Side-chain replacements in a minibinder for an insect fatty-acid binding protein fold

The target is a lipocalin/cytosolic fatty-acid binding domain-containing protein from Neoptera, a group of winged insects, and the sequence here may be just one domain of it. The binding site combines a methionine-rich helical region with nearby loops and strands, where nonpolar side chains mix with threonines and arginines.

Target sequence: MASLVGNYQHERNENLDEYFKAVGVPYIPRKMMGMTSPRLEIQKNDEEDKWTIRTITMMRTSELVFKIGEEFEETMASGVVLKNVASLEEDGSLVIHSTAQDDTKVTRKYELKEDQIILTMTHEQSGQVAKRYFKKIP

Starting binder, 74 residues: GPPSPEARPALRLYLELAEEHGGDEENREFVDAVRERSRRFAREAGATTPEELRDAHAFAVADVLAEWEFRYGS

Predicted structure:
Amino acid sequence: MASLVGNYQHERNENLDEYFKAVGVPYIPRKMMGMTSPRLEIQKNDEEDKWTIRTITMMRTSELVFKIGEEFEETMASGVVLKNVASLEEDGSLVIHSTAQDDTKVTRKYELKEDQIILTMTHEQSGQVAKRYFKKIP
Amino acid sequence: GPPSPEARPALRLYLELAEEHGGDEENREFVDAVRERSRRFAREAGATTPEELRDAHAFAVADVLAEWEFRYGS
């Protein structure tokens, strides 16, 4: 089974504006987010059975560190908190189910297709789906 | 010093959007965060010239945007 572990460069998006609108992102940041091109790093520490997903821009590196099946929190500087649980699918895809304080529910699915990760983001309440495409780099 | 190549295009786009939409209520939190961050970066850098203040602004836009992008699942 192919592994998600690696480094990836963002190449393109699908339906990102409608997804961000549905999750409540205001107009200015919503338009600006469509112009970013982050790098994605995925690591697994087999000794601790921990996954790390890093999203890297020139200004920030953001990190999710978690174990499959164990709830973990993302806390933003603004105080926004997501409660997350990650699972692995039989095909090796990594799925993170997230619930915000206001009961907003989103799902992030990282799926390996040849030399590419497709990140599918779903706003569960509206059904809006966005995708980000990342190509593997050395 | 000059902002990173990524920061200058972000500032230009931000200024265009903020000129037309920066007064809209939905954008208030983001615009205020950029303003606060810009003041902080300028202070920390000792910025005094118009170009230095513009650099601090560019860094602030890029930094706040990165934080918000992470918040919403990128």

The binder's first two helices meet the target around Tyr27, Ile28 and Met32. Its third helix runs past the target loop from Thr57 to Arg60 and reaches target Met76 and Arg132. All structures and binding outcomes described here are computed, and none has been measured. Each candidate is made from the best design so far, called the parent, and compared with it.

The first candidate, Arg71→Val in the binder's third helix, leaves predicted binding about the same. Arginine lies against target Met76 and Val80, while the shorter valine reaches only Met76. The positive charge therefore seems dispensable here. The starting design remains the parent.

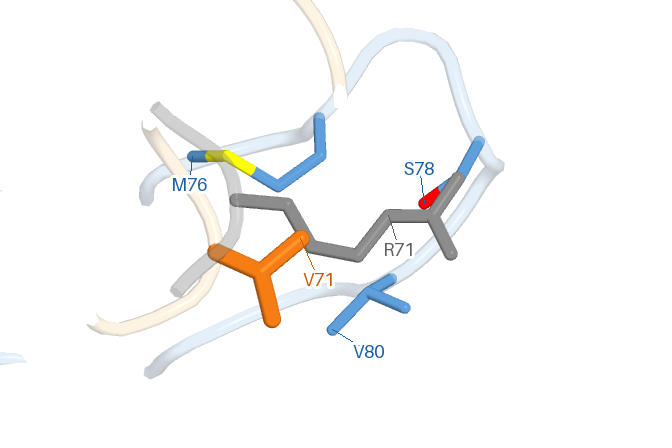
Arg71→Val near target Met76, Ser78 and Val80, with the old side chain in gray, the new one in orange and target residues in blue. Dashes in these pictures mark polar contacts in a single prediction; only those that persist from model to model count as bonds in the text.

Ala66→Asp, also in the third helix, gives a predicted gain. Alanine touches only target Arg60. Aspartate hydrogen-bonds to target Thr57 and to the backbone of Met58, Met59 and Arg60. Loops often leave backbone NH groups free, and a carboxylate can accept bonds from several at once, which plausibly explains the fit. This candidate becomes the parent.

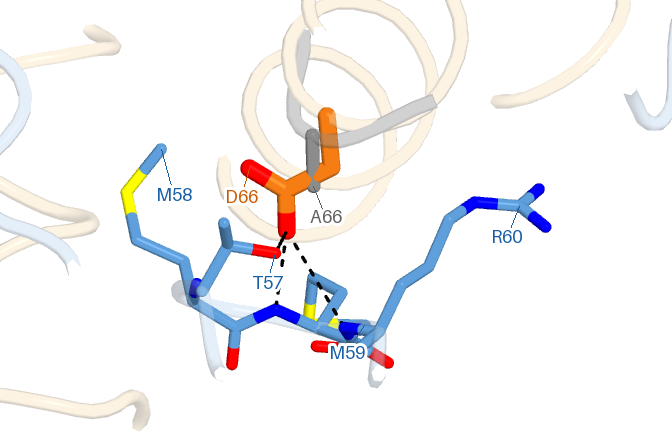
Ala66→Asp beside target Thr57, Met58, Met59 and Arg60.

Ser74→Leu, at the binder's C terminus, is expected to hurt. Serine has no consistent partner, whereas leucine reaches target Phe20 and Met121. These added contacts do not explain the loss, though a bulky nonpolar group may sit poorly among the target arginines nearby. Ser74 stays.

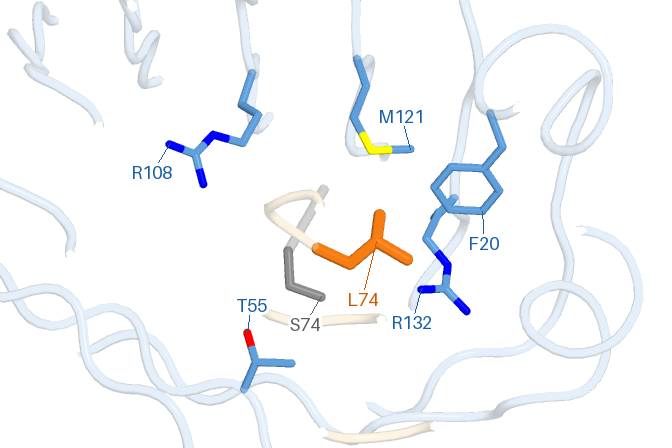
Ser74→Leu with target Phe20, Thr55, Arg108, Met121 and Arg132.

With Asp66→Ser, predicted binding is essentially unchanged. Serine gives up the bonds to the target loop's backbone but keeps the hydrogen bond to Thr57 and the contact with Arg60. This suggests that a small polar partner for target Thr57 supplies much of what the position needs. The parent keeps Asp66.

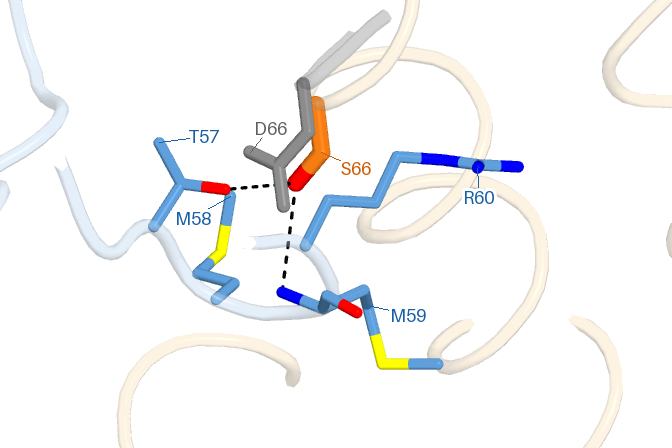
Asp66→Ser at the target loop from Thr57 to Arg60.

Pro9→Arg, in the first helix, is computed to be favorable. Both residues only graze target Met35, so direct contact does not account for the gain. Nearby, however, binder Glu6 acquires a hydrogen bond to the backbone of target Ser37. Proline constrains the chain and lacks a backbone NH, so removing it may let the helix settle differently. Arg9 is carried forward with Asp66.

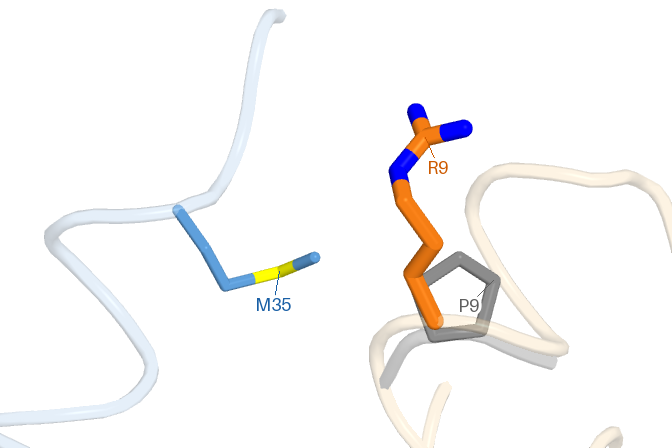
Pro9→Arg near target Met35.

Asn27→Phe, in the second helix, brings a predicted loss. The binder's asparagine hydrogen-bonds to the backbone of target Tyr27 and Ile28. Phenylalanine still touches Ile28, but its ring cannot make those bonds. Binder Tyr14 and His21 also lose contact with target Ile28, and binder Glu26 loses its bond to target Tyr27. The asparagine, which is retained, appears to hold this whole patch in register.

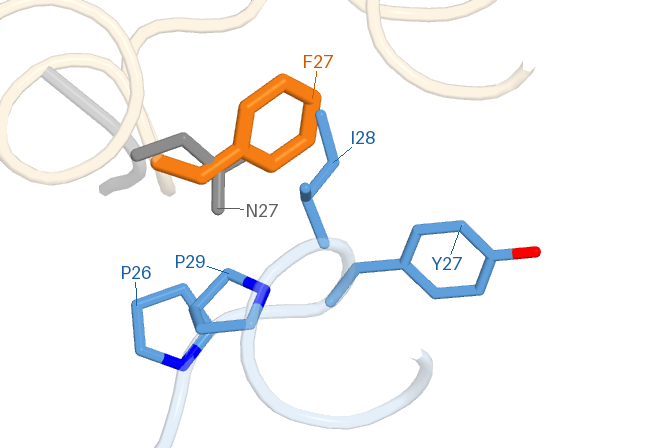
Binder Asn27→Phe beside target Pro26, Tyr27, Ile28 and Pro29.

Phe30→Met/Trp68→Met, in the second and third helices, makes little difference to predicted binding. Binder Met30 keeps the contacts with target Ile28 and Pro29 but loses Met32, and binder Met68 keeps target Pro29 but loses Pro26. Flexible nonpolar chains may cover this surface adequately, or shifts elsewhere may compensate, such as binder Leu65 meeting target Met58. The separate effects are unknown, and neither replacement is kept.

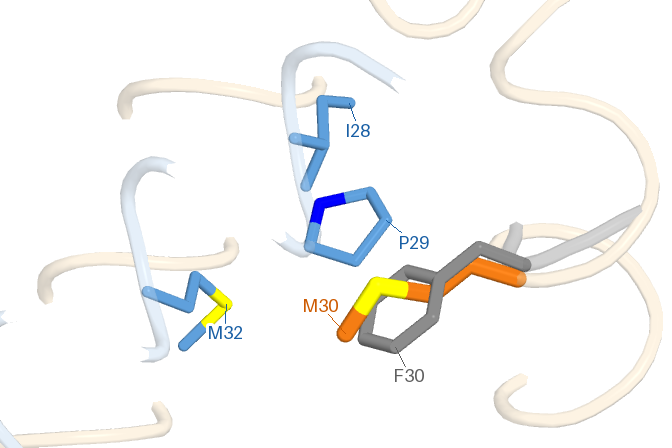
Phe30→Met with target Ile28, Pro29 and Met32.

Asp66→Ser/Gly73→Ala is computed to be neutral. Serine again bonds to target Thr57, this time also keeping the bond to the Met59 backbone. In the binder's tail, glycine only skims target Met76 and Arg108, while alanine touches target Phe20 and bonds through its backbone to Arg132. Since serine alone was also neutral in an earlier parent, the alanine's contacts probably add little. The parent is unchanged.

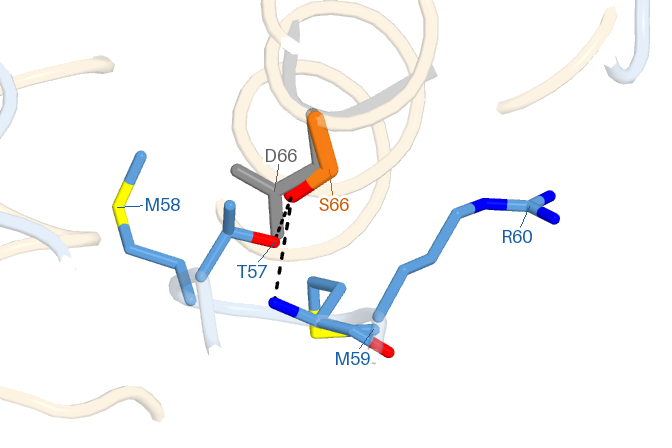
Asp66→Ser alongside target Thr57, Met58, Met59 and Arg60.

With Asn27→Trp, predicted binding is much weaker. Tryptophan rests against target Ile28 and Pro29, but the hydrogen bonds to the backbone of target Tyr27 and Ile28 disappear, and binder Tyr14 again parts from Ile28. Both aromatic replacements suggest that nonpolar bulk cannot stand in for a small amide matched to the target's backbone. Asn27 stays.

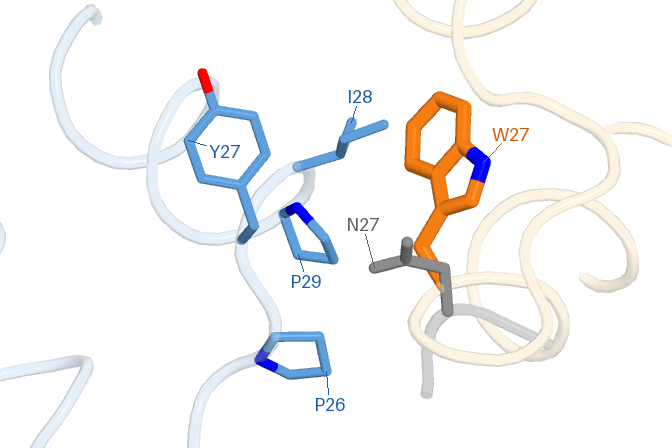
Binder Asn27→Trp with target Pro26, Tyr27, Ile28 and Pro29.

Glu26→Arg, a charge reversal in the second helix, produces no clear predicted change. Glutamate touches target Pro26 and Tyr27 and bonds to the Tyr27 backbone, whereas arginine merely brushes Pro26. That bond seems less important than those of neighboring binder Asn27, although a new salt bridge between binder Glu67 and target Arg60 could offset its loss. The parent keeps Glu26.

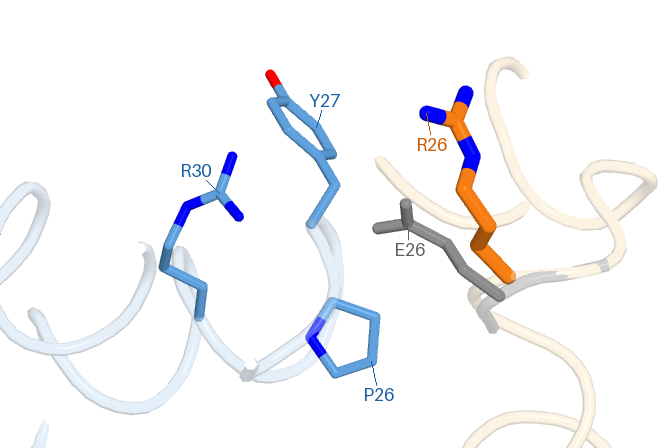
Binder Glu26→Arg near target Pro26, Tyr27 and Arg30.

Ala7→Val, in the first helix, is expected neither to help nor to hurt. The larger side chain turns a glancing contact with target Met58 into a steady one. A little more nonpolar contact at this edge apparently counts for little, and valine is not carried forward.

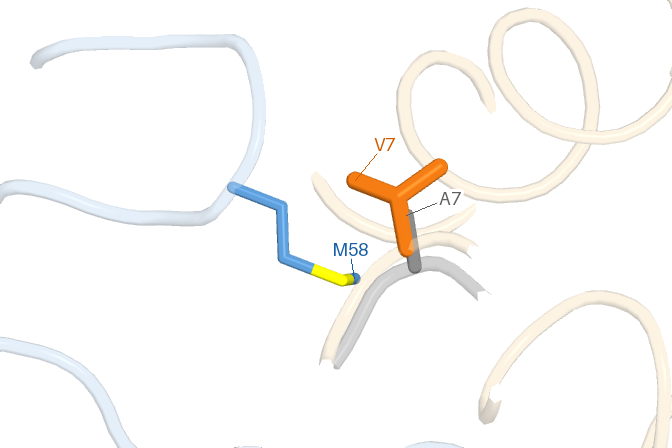
Ala7→Val next to target Met58.

Asp66→Ala, which restores the starting residue, is computed to be unfavorable. The hydrogen bonds to target Thr57 and the loop backbone vanish, leaving only contact with Arg60. Serine is tolerated here and alanine is not, so the simplest inference is that hydrogen bonding to this loop matters more than negative charge. Asp66 remains.

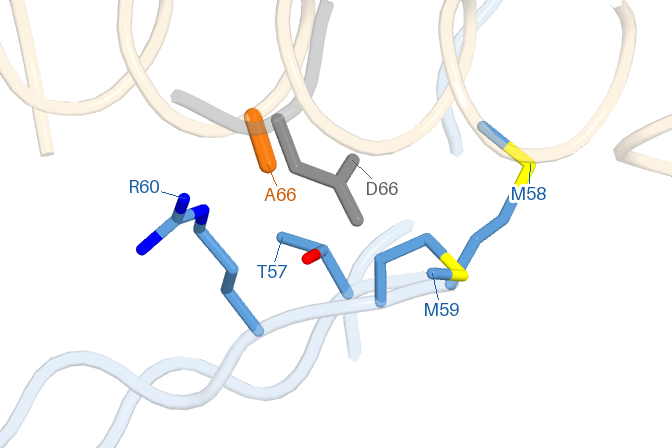
Asp66→Ala at target Thr57, Met58, Met59 and Arg60.

With Phe70→Leu/Arg71→Leu, near the end of the third helix, predicted binding is stronger. Binder Leu70 keeps phenylalanine's contacts with target Thr55, Thr57, Arg60 and Ser62, losing Thr61. Binder Arg71 touches target Ser78 in this parent, whereas Leu71 lies against Met76 and Val80, a natural match for a nonpolar side chain. Among other shifts, binder Glu67 gains a salt bridge to target Arg60, and binder Trp68 reaches target Val25. The helix may seat better overall, but neither replacement can be credited alone. Both enter the parent.

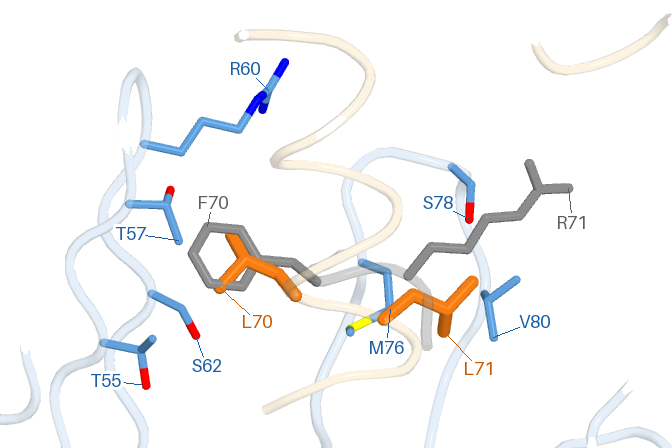
Phe70→Leu/Arg71→Leu with target Thr55, Thr57, Arg60, Ser62, Met76, Ser78 and Val80.

Leu17→Phe, in the first helix, leaves predicted binding level with the parent. Leucine touches only target Ile28, while the ring also reaches Tyr27, Lys31 and Met32. Meanwhile binder Ala10 loses target Met35 and binder Leu65 loses target Met33, so the broader local contact may come at a cost elsewhere. Leu17 is retained.

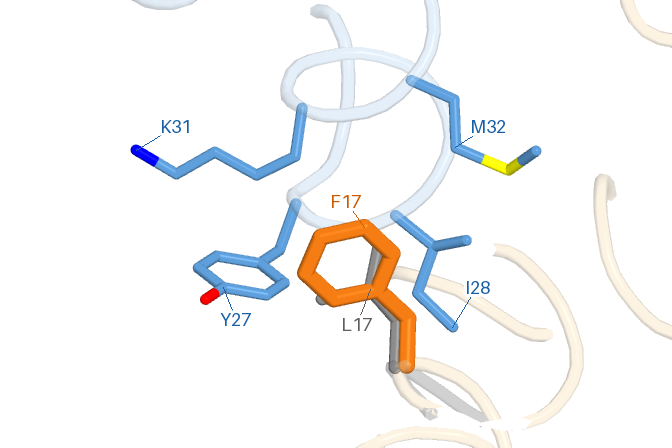
Leu17→Phe beside target Tyr27, Ile28, Lys31 and Met32.

Leu65→Phe, in the third helix, gives a predicted loss. Leucine sits against target Met32, Met33 and Thr36, and phenylalanine keeps these and adds Met58. Binder Trp68, however, loses target Val25. The contacts offer no clear explanation, but a rigid ring may be too large for this central spot. The parent keeps Leu65.

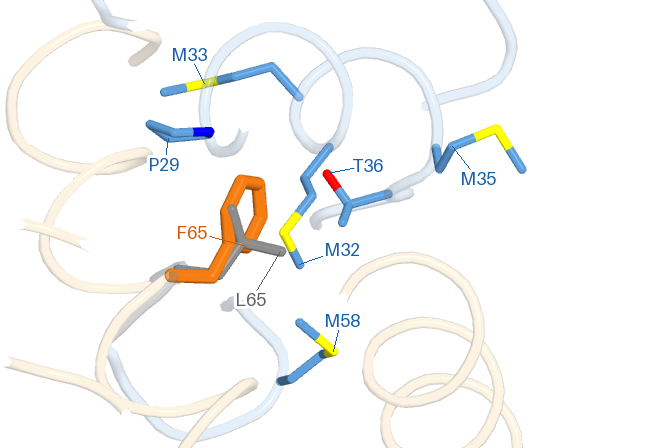
Leu65→Phe among target Pro29, Met32, Met33, Met35, Thr36 and Met58.

Phe41→Val, in the second helix, has no appreciable effect on predicted binding. Phenylalanine scarcely reaches target Met59, and valine makes no lasting target contact, so there was probably little to lose at the interface. The parent stands.

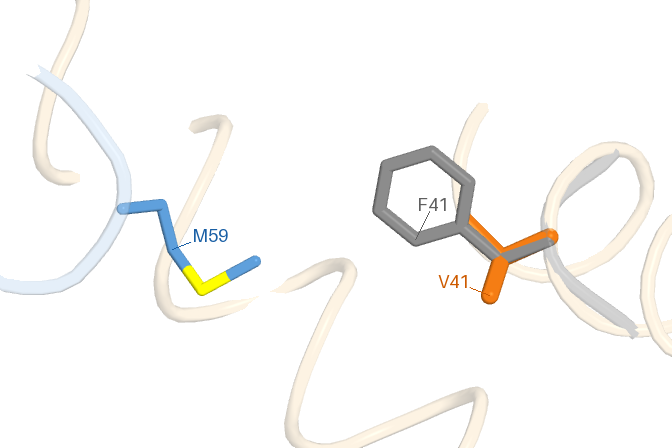
Phe41→Val near target Met59.

Glu69→Asp, in the third helix, is computed to be neutral. The shorter acid preserves the hydrogen bond to target Thr36 and the salt bridge with Arg132, and it also touches Met33. Either length seems able to bring a carboxylate to these partners. Glu69 stays.

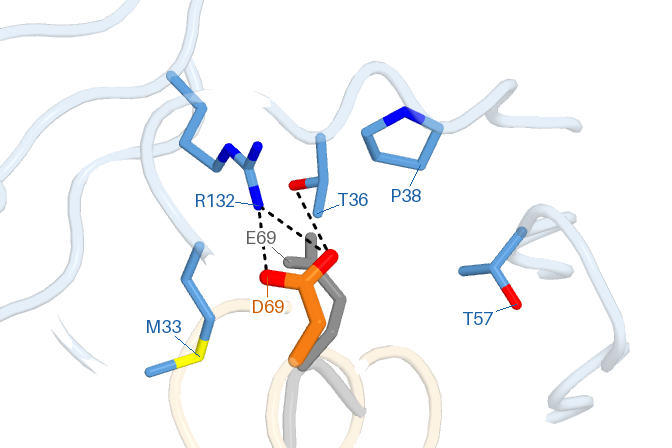
Glu69→Asp with target Met33, Thr36, Pro38, Thr57 and Arg132.

After Glu26→Asp, predicted binding is about the same. Glutamate contacts target Pro26 and bonds to the backbone of Tyr27, while aspartate only grazes Pro26. Together with the arginine result, this suggests that neither charge nor reach is critical at this binder position. The replacement is not kept.

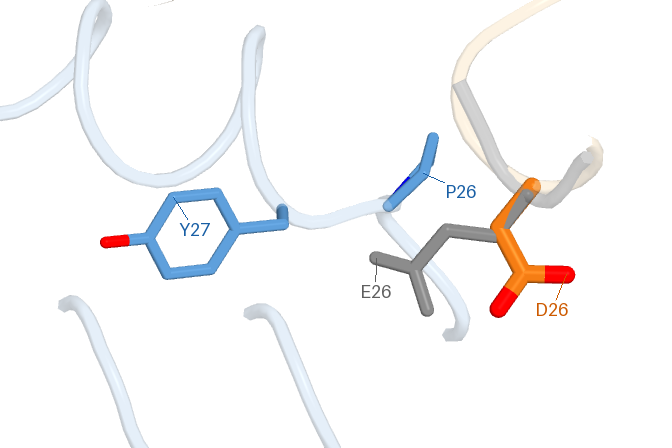
Binder Glu26→Asp beside target Pro26 and Tyr27.

The best design overall carries Pro9→Arg/Ala66→Asp/Phe70→Leu/Arg71→Leu. Its predicted binding is much stronger than that of the starting design, and its interface is modelled with confidence.

Final binder sequence: GPPSPEARRALRLYLELAEEHGGDEENREFVDAVRERSRRFAREAGATTPEELRDAHAFAVADVLDEWELLYGS

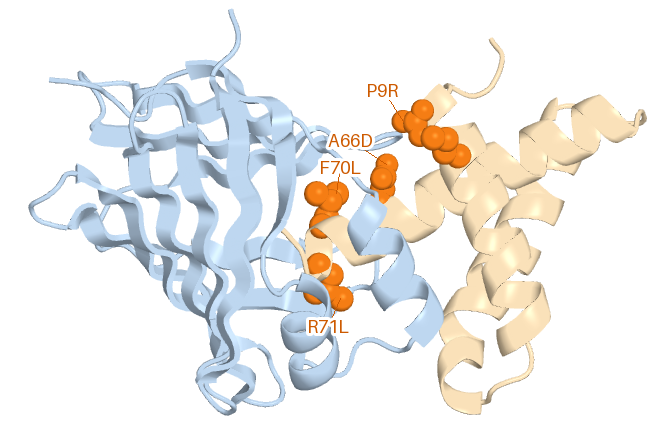
The whole final complex, with the target in pale blue, the binder in pale orange and the side chains that differ from the start as orange spheres.

The predictions favor a binder with small polar side chains at two anchor points. Binder Asn27 bonds to the backbone of target Tyr27 and Ile28, and binder position 66 engages the target's Thr57 loop, with aspartate or serine both serving. An acid of either length at binder position 69 pairs with target Thr36 and Arg132. Binder Asp63 and Glu67 form salt bridges with target Arg60, although neither was varied.

Around these anchors, the predictions favor medium-sized nonpolar side chains: leucine at binder position 65 against the target's methionines, and leucines at 70 and 71, taken as a pair. Arginine is preferred to proline at binder position 9, probably for an indirect reason, while positions 7, 17, 26 and 41 tolerate the replacements tried. The choices expected to hurt are aromatic rings at 27 or 65, alanine at 66 and leucine at 74. On this target, touching more surface does not by itself strengthen predicted binding.